The target is a putative pre-16S rRNA nuclease from the Microgenomates group.

Target sequence: MKYLGIDFGLRRVGLATSDGELASPLKIIEGKNLKELIKKVLEESMGFDRIVVGMPEGKTGKMVNGFINNLKKHGLEVVEADETLSSREAQSIAVISGVSRKKRKFNDDKAAAIILQNYLDTL

Starting binder: SLARRLRALARAFDEIRRELPGDPEADRLYREGQRQVAEGTPRGALIALFIYHEMKPLLDEARRRRAQ

Structure prediction before any mutation:
Amino acid sequence: MKYLGIDFGLRRVGLATSDGELASPLKIIEGKNLKELIKKVLEESMGFDRIVVGMPEGKTGKMVNGFINNLKKHGLEVVEADETLSSREAQSIAVISGVSRKKRKFNDDKAAAIILQNYLDTL
Amino acid sequence: SLARRLRALARAFDEIRRELPGDPEADRLYREGQRQVAEGTPRGALIALFIYHEMKPLLDEARRRRAQ
């Protein structure tokens, strides 16, 4: 089973991939706006069996929900990651390593890998 | 679970070492990764996961060169 992990941002999306054991950063996708980012991410998602979406903070949630519905209509299985648990994991890493939350977002594909790995650990 | 992640990381580090013999950077990352796995703690698992993320591009690059 091929997994895609997604960390949505306003102008960048981090992607990660896994075959079911370990998540790895895949790439960062940039776009002018969320609609453009969603189109690019939808295209990337077509090669995967299960999509794990980290829900963004703030006002982007409504458009991400539209993206999720589009994936489901294409027959893809979509799981929404618990942002509270992902935030606690990321914050623990930042405290231990001294890395700020903003630095984590500057490595969006690594953040997506953490989100995906946390999901895989629950299976 | 922590134990599952640690076992997967140990296996991944062993595999990467086998595919990158004699690479000094891979050797350094392998040693540190296994040290973190051996610690058996949540912190060690997180550090080992980051080390795996650093090693993965080295493996991918080596595989691309072999395919040429």
């Amino acid at each position: 089973m091929k997994y895609l992990g997604i960390d949505f941002g306003l102008r960048r999306v981090g992607l990660a991939t896994s075959d079911g054991e370990l998540a790895s950063p895949l790439k960062i996708i940039e776009g002018k706006n969320l609609k453009e980012l969603i189109k690019k991410v939808l295209e990337e998602s077509m090669g995967f069996d299960r999509i794990v979406v980290g829900m963004p903070e703030g006002k982007t949630g409504k458009m991400v929900n539209g993206f999720i519905n589009n994936l489901k209509k294409h027959g893809l299985e979509v799981v929404e990651a618990d942002e509270t648990l992902s935030s606690r994991e990321a914050q623990s890493i930042a405290v231990i390593s001294g890395v700020s939350r903003k630095k984590r977002k500057f490595n969006d594909d690594k953040a997506a890998a953490i989100i995906l790995q946390n999901y895989l650990d629950t299976l | 679970s922590l134990a599952r992640r640690l076992r997967a990381l140990a296996r991944a580090f062993d595999e990467i070492r086998r595919e990158l013999p004699g690479d000094p950077e891979a050797d350094r990352l392998y040693r540190e990764g296994q040290r973190q796995v051996a610690e058996g703690t949540p912190r060690g698992a997180l550090i080992a996961l980051f080390i795996y993320h650093e090693m993965k591009p080295l493996l991918d690059e080596a595989r691309r060169r072999r395919a040429q």

All structures and binding effects described here come from computation, not from measurement.

## Position 8

Is A to K at position 8 likely to hurt the interaction with the target? No, predicted binding stays about the same. In the binder's first helix, A8 rests against the target's L22. Lysine keeps that contact, reaches the target's E21 and forms a salt bridge with its D121, yet these additions bring no clear gain. The starting design remains the current lead.

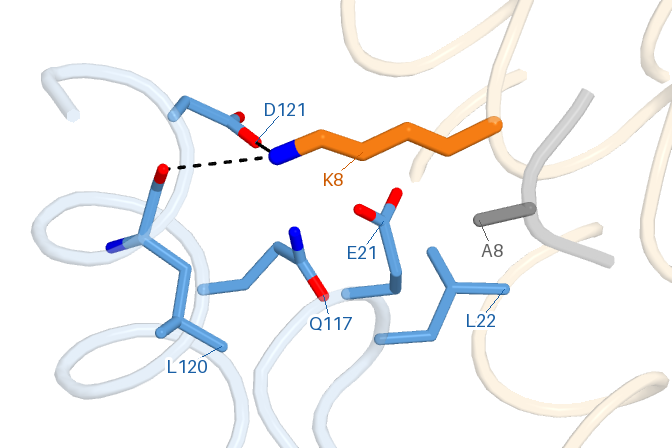
A to K at position 8 near the target's E21, L22 and D121, with the old side chain gray, the new one orange and target residues blue. Throughout, dashed lines are the polar contacts of just the one model drawn; the discussion ignores those that don't recur across predictions.

## Positions 1 and 52

Is the mutant with S to N at position 1 and Y to P at position 52 an improvement over the current lead? No, it is a predicted step backward. The binder's S1 makes a backbone hydrogen bond with the target's D121, and its Y52 lies against the target's L22. The mutant cannot be placed reliably. Proline may disrupt the binder's third helix, but the mutations are not tested apart.

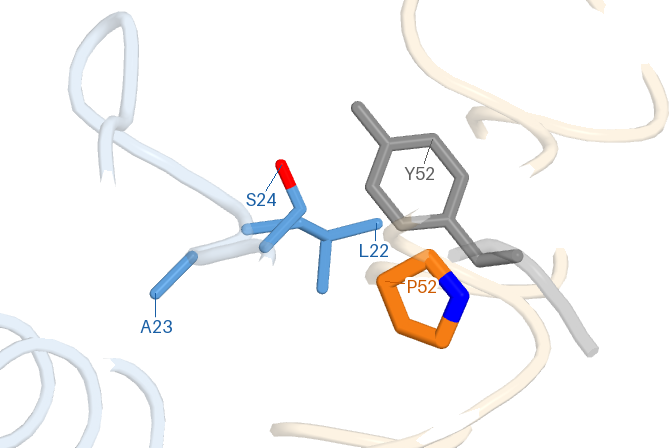
Y to P at position 52, beside the target's L22, A23 and S24.

## Position 4, phenylalanine

Could R to F at position 4 cost the binder some of its grip? No, the predicted grip stays much as before. R4, in the first helix, only grazes the target's L120, D121 and L123, and phenylalanine finds no lasting contact. The binder shifts, bringing its I51 against the target's S97 and breaking the salt bridge from its E54 to the target's K110.

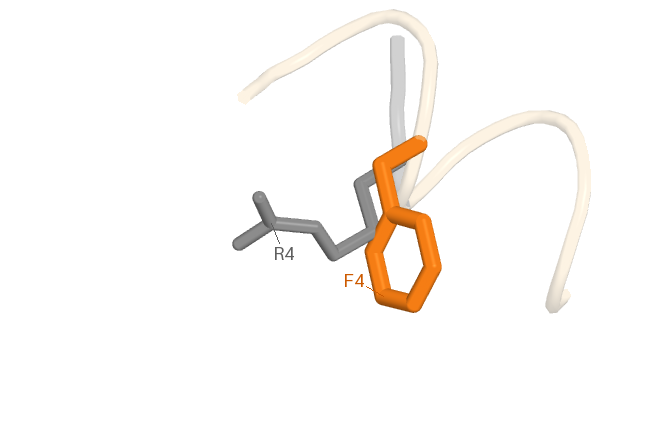
R to F at position 4, with the old binder overlaid on the new pose and no target residue near enough to draw.

## Position 5, lysine

Would K in place of R at position 5 be likely to hurt the interaction? No, it is predicted to stay about the same. The binder's R5 lies along the target's Q117, hydrogen-bonds to N118 and forms a salt bridge with D121. Lysine is also long and positive, which may let it stand in, although the mutant's pose is too uncertain to tell.

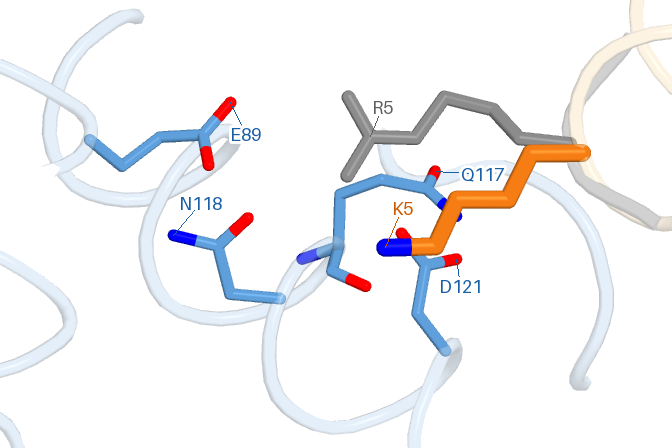
R to K at position 5, overlaid on the earlier pose near the target's E89, Q117, N118 and D121.

## Position 4, serine

Does R to S at position 4 improve on the current lead? No, predicted binding is on par. Serine gives up arginine's faint contacts, and the shifted binder again trades its E54 salt bridge for a contact between its I51 and the target's S97. Since small and bulky replacements fare alike, R4 seems to contribute little in this design.

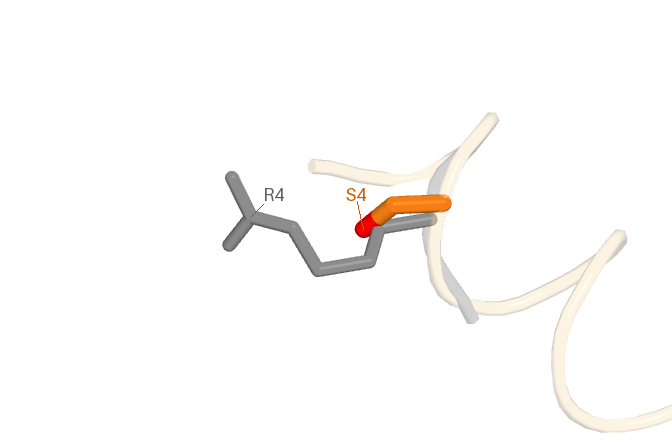
R to S at position 4, with the old binder overlaid on the new pose and no target residue in range.

## Position 4, isoleucine

Might R to I at position 4 loosen the binder's grip? No, the grip is expected to hold about steady. The mutant's placement is uncertain, so isoleucine's contacts are unknown, but the result fits an arginine that only brushes the end of the target chain.

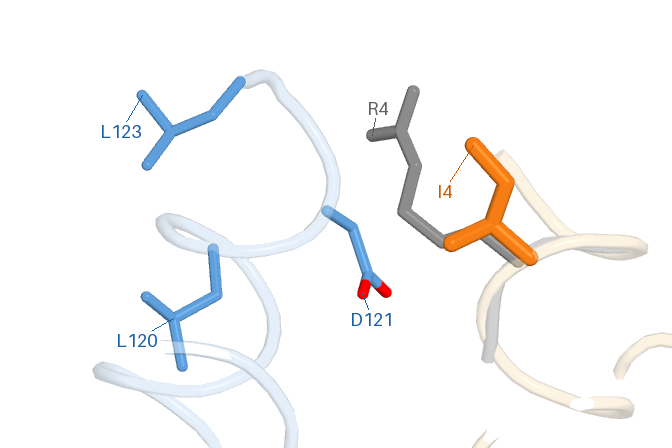
R to I at position 4, overlaid on the earlier pose near the target's L120, D121 and L123.

## Position 53, isoleucine

Is H to I at position 53 likely to harm the interaction? No, it is predicted to help greatly. In the binder's third helix, H53 touches the target's P25 and hydrogen-bonds to the backbone of A23. Isoleucine loses that bond but nestles among the target's P25, K110, A113 and I114. This largely nonpolar patch, which can include the carbon stem of K110, probably rewards fuller packing.

Elsewhere, the binder's R4 gains a hydrogen bond to the backbone of the target's G20, while its A8 and F50 meet the target's E21 and F106, respectively. This mutant becomes the current lead.

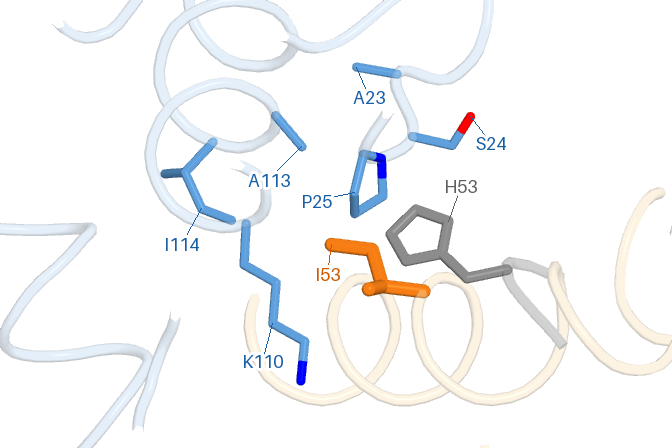
H to I at position 53, among the target's A23, P25, K110, A113 and I114.

## Position 5, asparagine

Is the mutant with R to N at position 5 an improvement? No, it is a large step backward in predicted binding. Arginine's hydrogen bond to the target's N118 and salt bridge with D121 disappear, and the binder adopts a different pose, with N5 against the target's L22. Asparagine is probably too short, and lacks the charge, to replace those links.

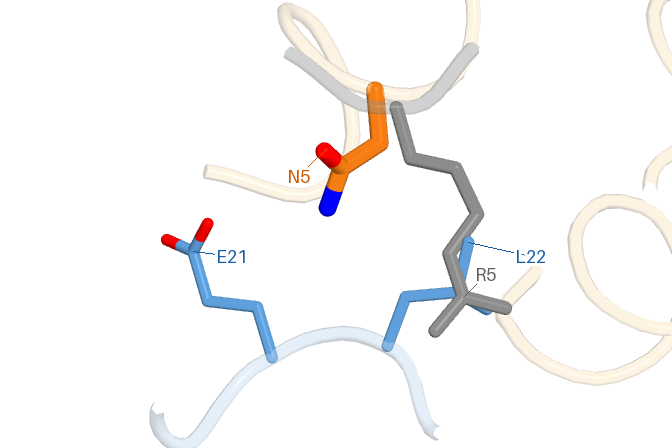
R to N at position 5 near the target's E21 and L22, with the old binder overlaid on the new pose.

## Positions 14 and 50

Could D to E at position 14, together with F to M at position 50, cost the binder some grip? No, the predicted grip tightens. Position 14, in the first helix, has no stable target contact either way. In the third helix, F50 touches the target's A94, V99 and F106, whereas M50 touches F106 and I114. Flexible methionine may fit this hydrophobic surface better, but neither mutation can be credited alone. Both carry forward in the current lead.

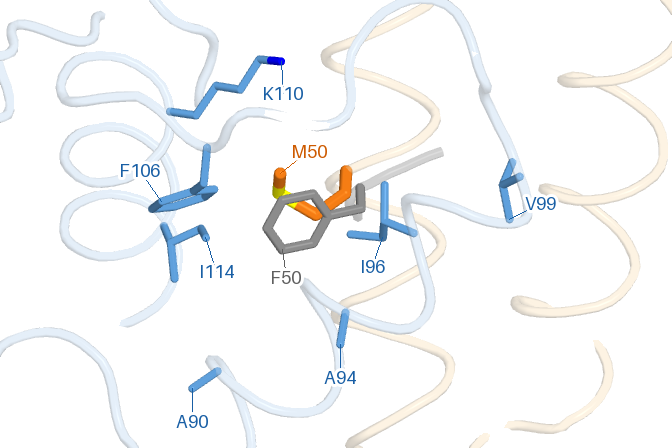
F to M at position 50, near the target's A94, V99, F106 and I114.

## Position 53, tryptophan

Should I to W at position 53 be expected to hurt the interaction? No, it should actually help. In the current lead, I53 touches the target's P25 and K110. Tryptophan spreads across the target's S24, P25, K110, A113 and I114, and restores the hydrogen bond to the A23 backbone. Its broad ring and NH group plausibly combine isoleucine's packing with histidine's bonding.

The binder's R4 also gains a salt bridge with the target's E21, while its I51 leaves the target's V99. This mutant becomes the current lead.

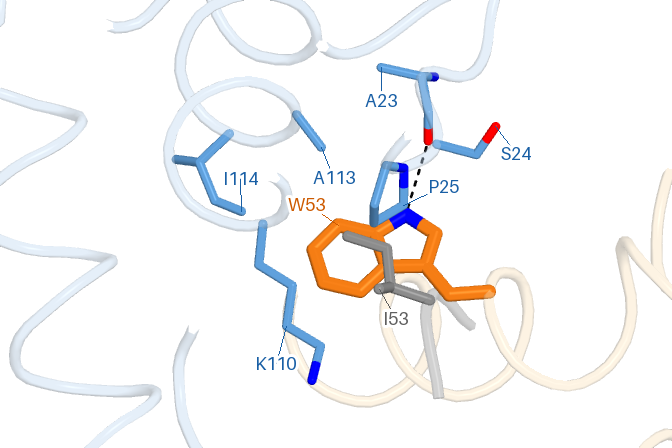
I to W at position 53, among the target's A23, S24, P25, K110, A113 and I114.

## Positions 17 and 34

Does pairing R to H at position 17 with Q to R at position 34 improve binding? No, the prediction is on par with the current lead. These positions, in the binder's first and second helices, make no lasting target contact before or after, which probably explains the indifference.

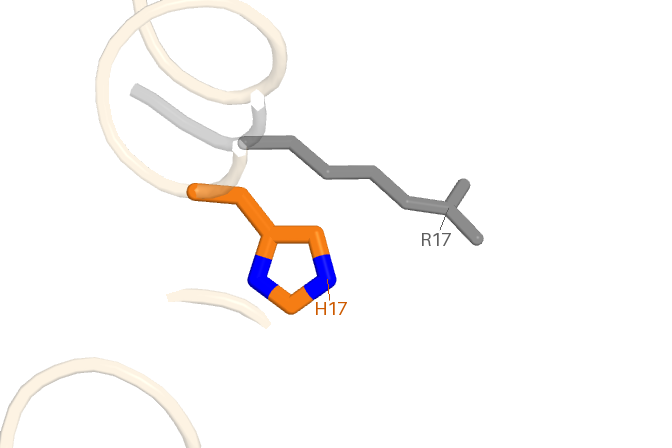
R to H at position 17, with no target residue close enough to show.

## Positions 4 and 52

Could R to E at position 4 and Y to F at position 52 weaken the binder's grip? Yes, the predicted grip loosens. By now the binder's R4 forms a salt bridge with the target's E21, touches L123 and hydrogen-bonds to the backbone of L120. Glutamate keeps none of this and may be repelled by E21. The binder's F52 retains tyrosine's contact with the target's L22.

The binder's L46 and M50 reach the target's A90, but its R28 approaches the like-charged R101 of the target. Losing R4 is a plausible cause, though this mutant does not isolate it.

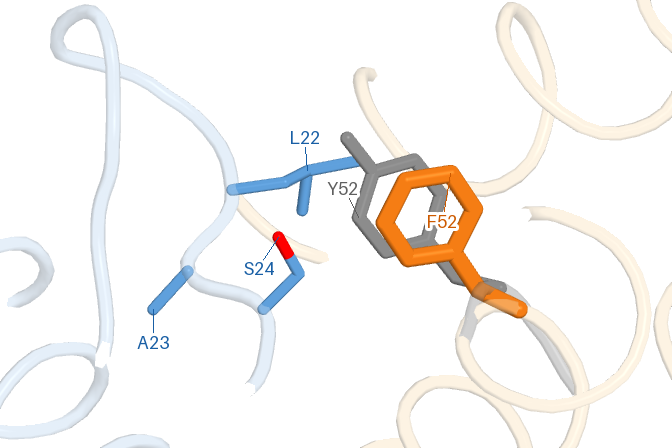
Y to F at position 52, beside the target's L22, A23 and S24.

## Position 56

Is K to A at position 56 likely to hurt the interaction? Yes, it is predicted to weaken it. K56, in the third helix, only skims the target's S24, and alanine makes no stable contact. That small local change hardly explains the result, though the binder's R4 also loses its salt bridge with the target's E21.

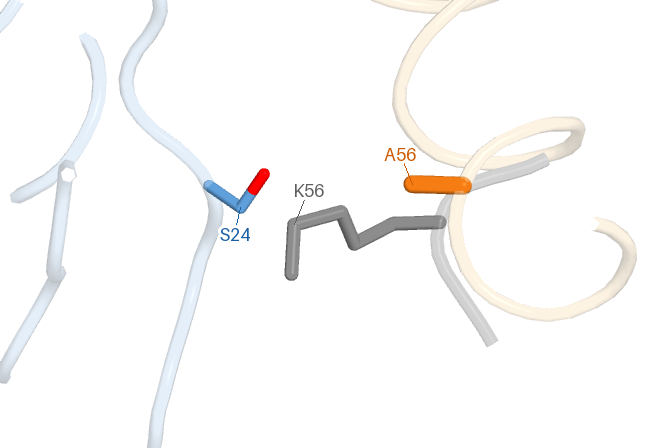
K to A at position 56, beside the target's S24.

## Position 5, threonine

Is R to T at position 5 an improvement over the current lead? No, predicted binding falls sharply. Here the binder's R5 forms salt bridges with the target's E89 and D121, lies along Q117 and hydrogen-bonds to N118. Short, neutral threonine manages only a hydrogen bond to D121, apparently a poor substitute. The binder's R4 also loses the target's E21 and L123, and its R28 nears the target's positive R101.

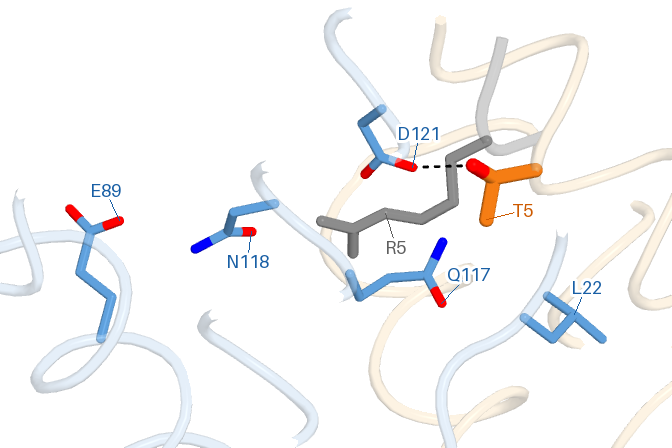
R to T at position 5, near the target's E89, Q117, N118 and D121.

## Positions 17 and 60

Might R to H at position 17 with D to E at position 60 cost any grip? No, the modelled grip stays about as before. Neither binder position holds a steady target contact in either form. The binder's K56 gains a hydrogen bond to the target's S24, without evident benefit.

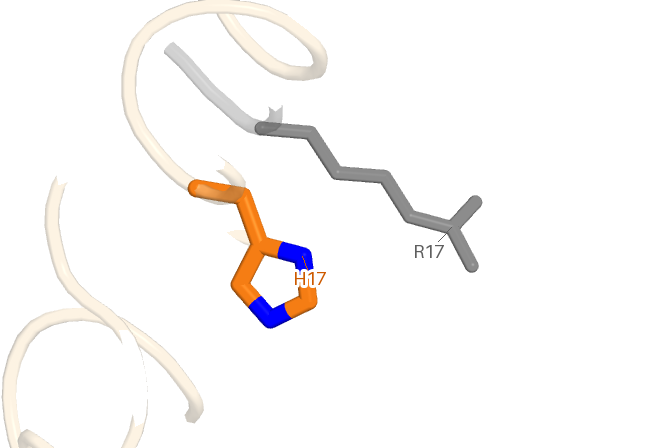
R to H at position 17, with no target residue near enough to appear.

## Position 39

Would E to Q at position 39 hurt the interaction? No, predicted binding is essentially unchanged. Neither side chain engages the target from this spot in the second helix, so the charge probably matters little. The binder's R4 picks up a contact with the target's D121, but the current lead stays.

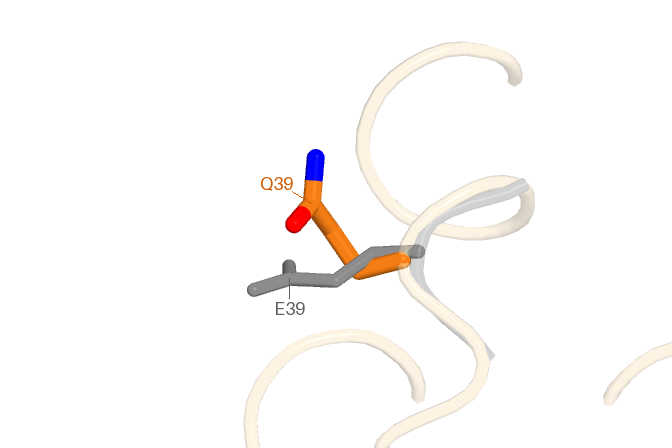
E to Q at position 39, with no target residue within drawing range.

## Position 5, histidine

Does R to H at position 5 make a better binder? No, it is predicted to be far worse. Histidine still touches the target's Q117 and hydrogen-bonds to D121, but the salt bridges to E89 and D121 and the bond to N118 are gone. The binder's R4 again loses the target's E21 and L123. Shorter and mostly uncharged, histidine seems to share the shortcomings of asparagine and threonine.

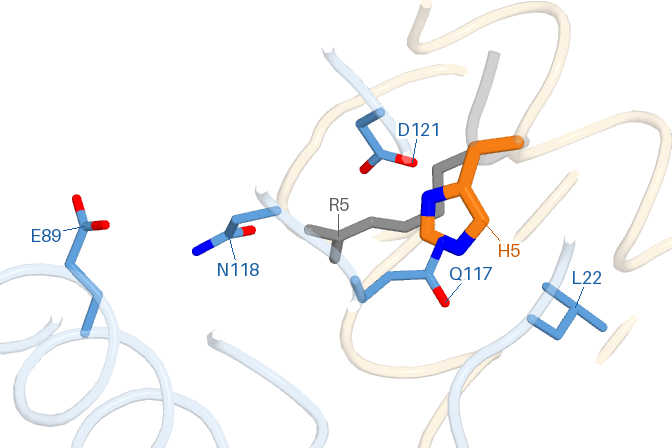
R to H at position 5, near the target's E89, Q117, N118 and D121.

## Positions 11 and 49

Could R to F at position 11 and L to S at position 49 cost the binder some of its hold? Yes, the predicted grip slackens. The binder's R11 forms a salt bridge with the target's E21, and its L49 leans on the target's Q117. Neither replacement keeps a steady contact, and the binder's R5 loses its bond to the target's N118. Lost charge, lost bulk or both may be responsible.

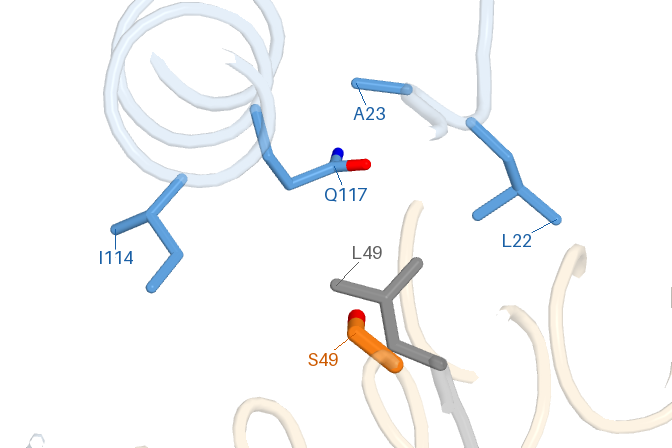
L to S at position 49, near the target's L22, A23, I114 and Q117.

## What the target favors

The best design overall carries D to E at position 14, F to M at position 50 and H to W at position 53. Its predicted binding is far better than the starting design's, and its interface is modelled with confidence.

Final binder: SLARRLRALARAFEEIRRELPGDPEADRLYREGQRQVAEGTPRGALIALMIYWEMKPLLDEARRRRAQ

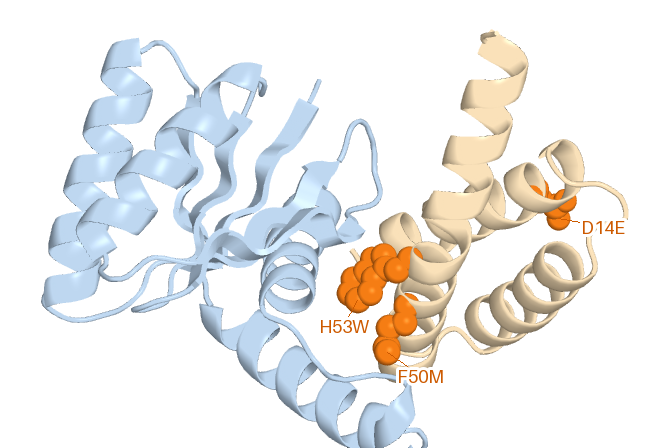
The whole final complex, with the target pale blue, the binder pale orange and side chains that differ from the start as orange spheres.

The predictions favor a long, positive side chain at binder position 5, facing the target's E89, N118 and D121. Arginine serves well, and lysine is tolerated in the starting design. At position 53 they favor hydrophobic bulk against the target's P25, A113 and I114, especially tryptophan, which also bonds to the A23 backbone.

Around these positions, the binder's R4 and R11 pair with the target's E21, and its A8, L9 and Y52 cover the target's L22. The binder's nonpolar L46, I47 and M50 meet the target's helical surface around I93 and I96, while its L49 rests on the target's Q117.

The predictions argue against shorter, neutral residues at position 5 and alanine at position 56. With less certainty, since each comes paired with another mutation, they also discourage glutamate at 4, phenylalanine at 11, serine at 49 and proline at 52. The mutations tried away from the interface, at 17, 34, 39 and 60, offer no predicted gain.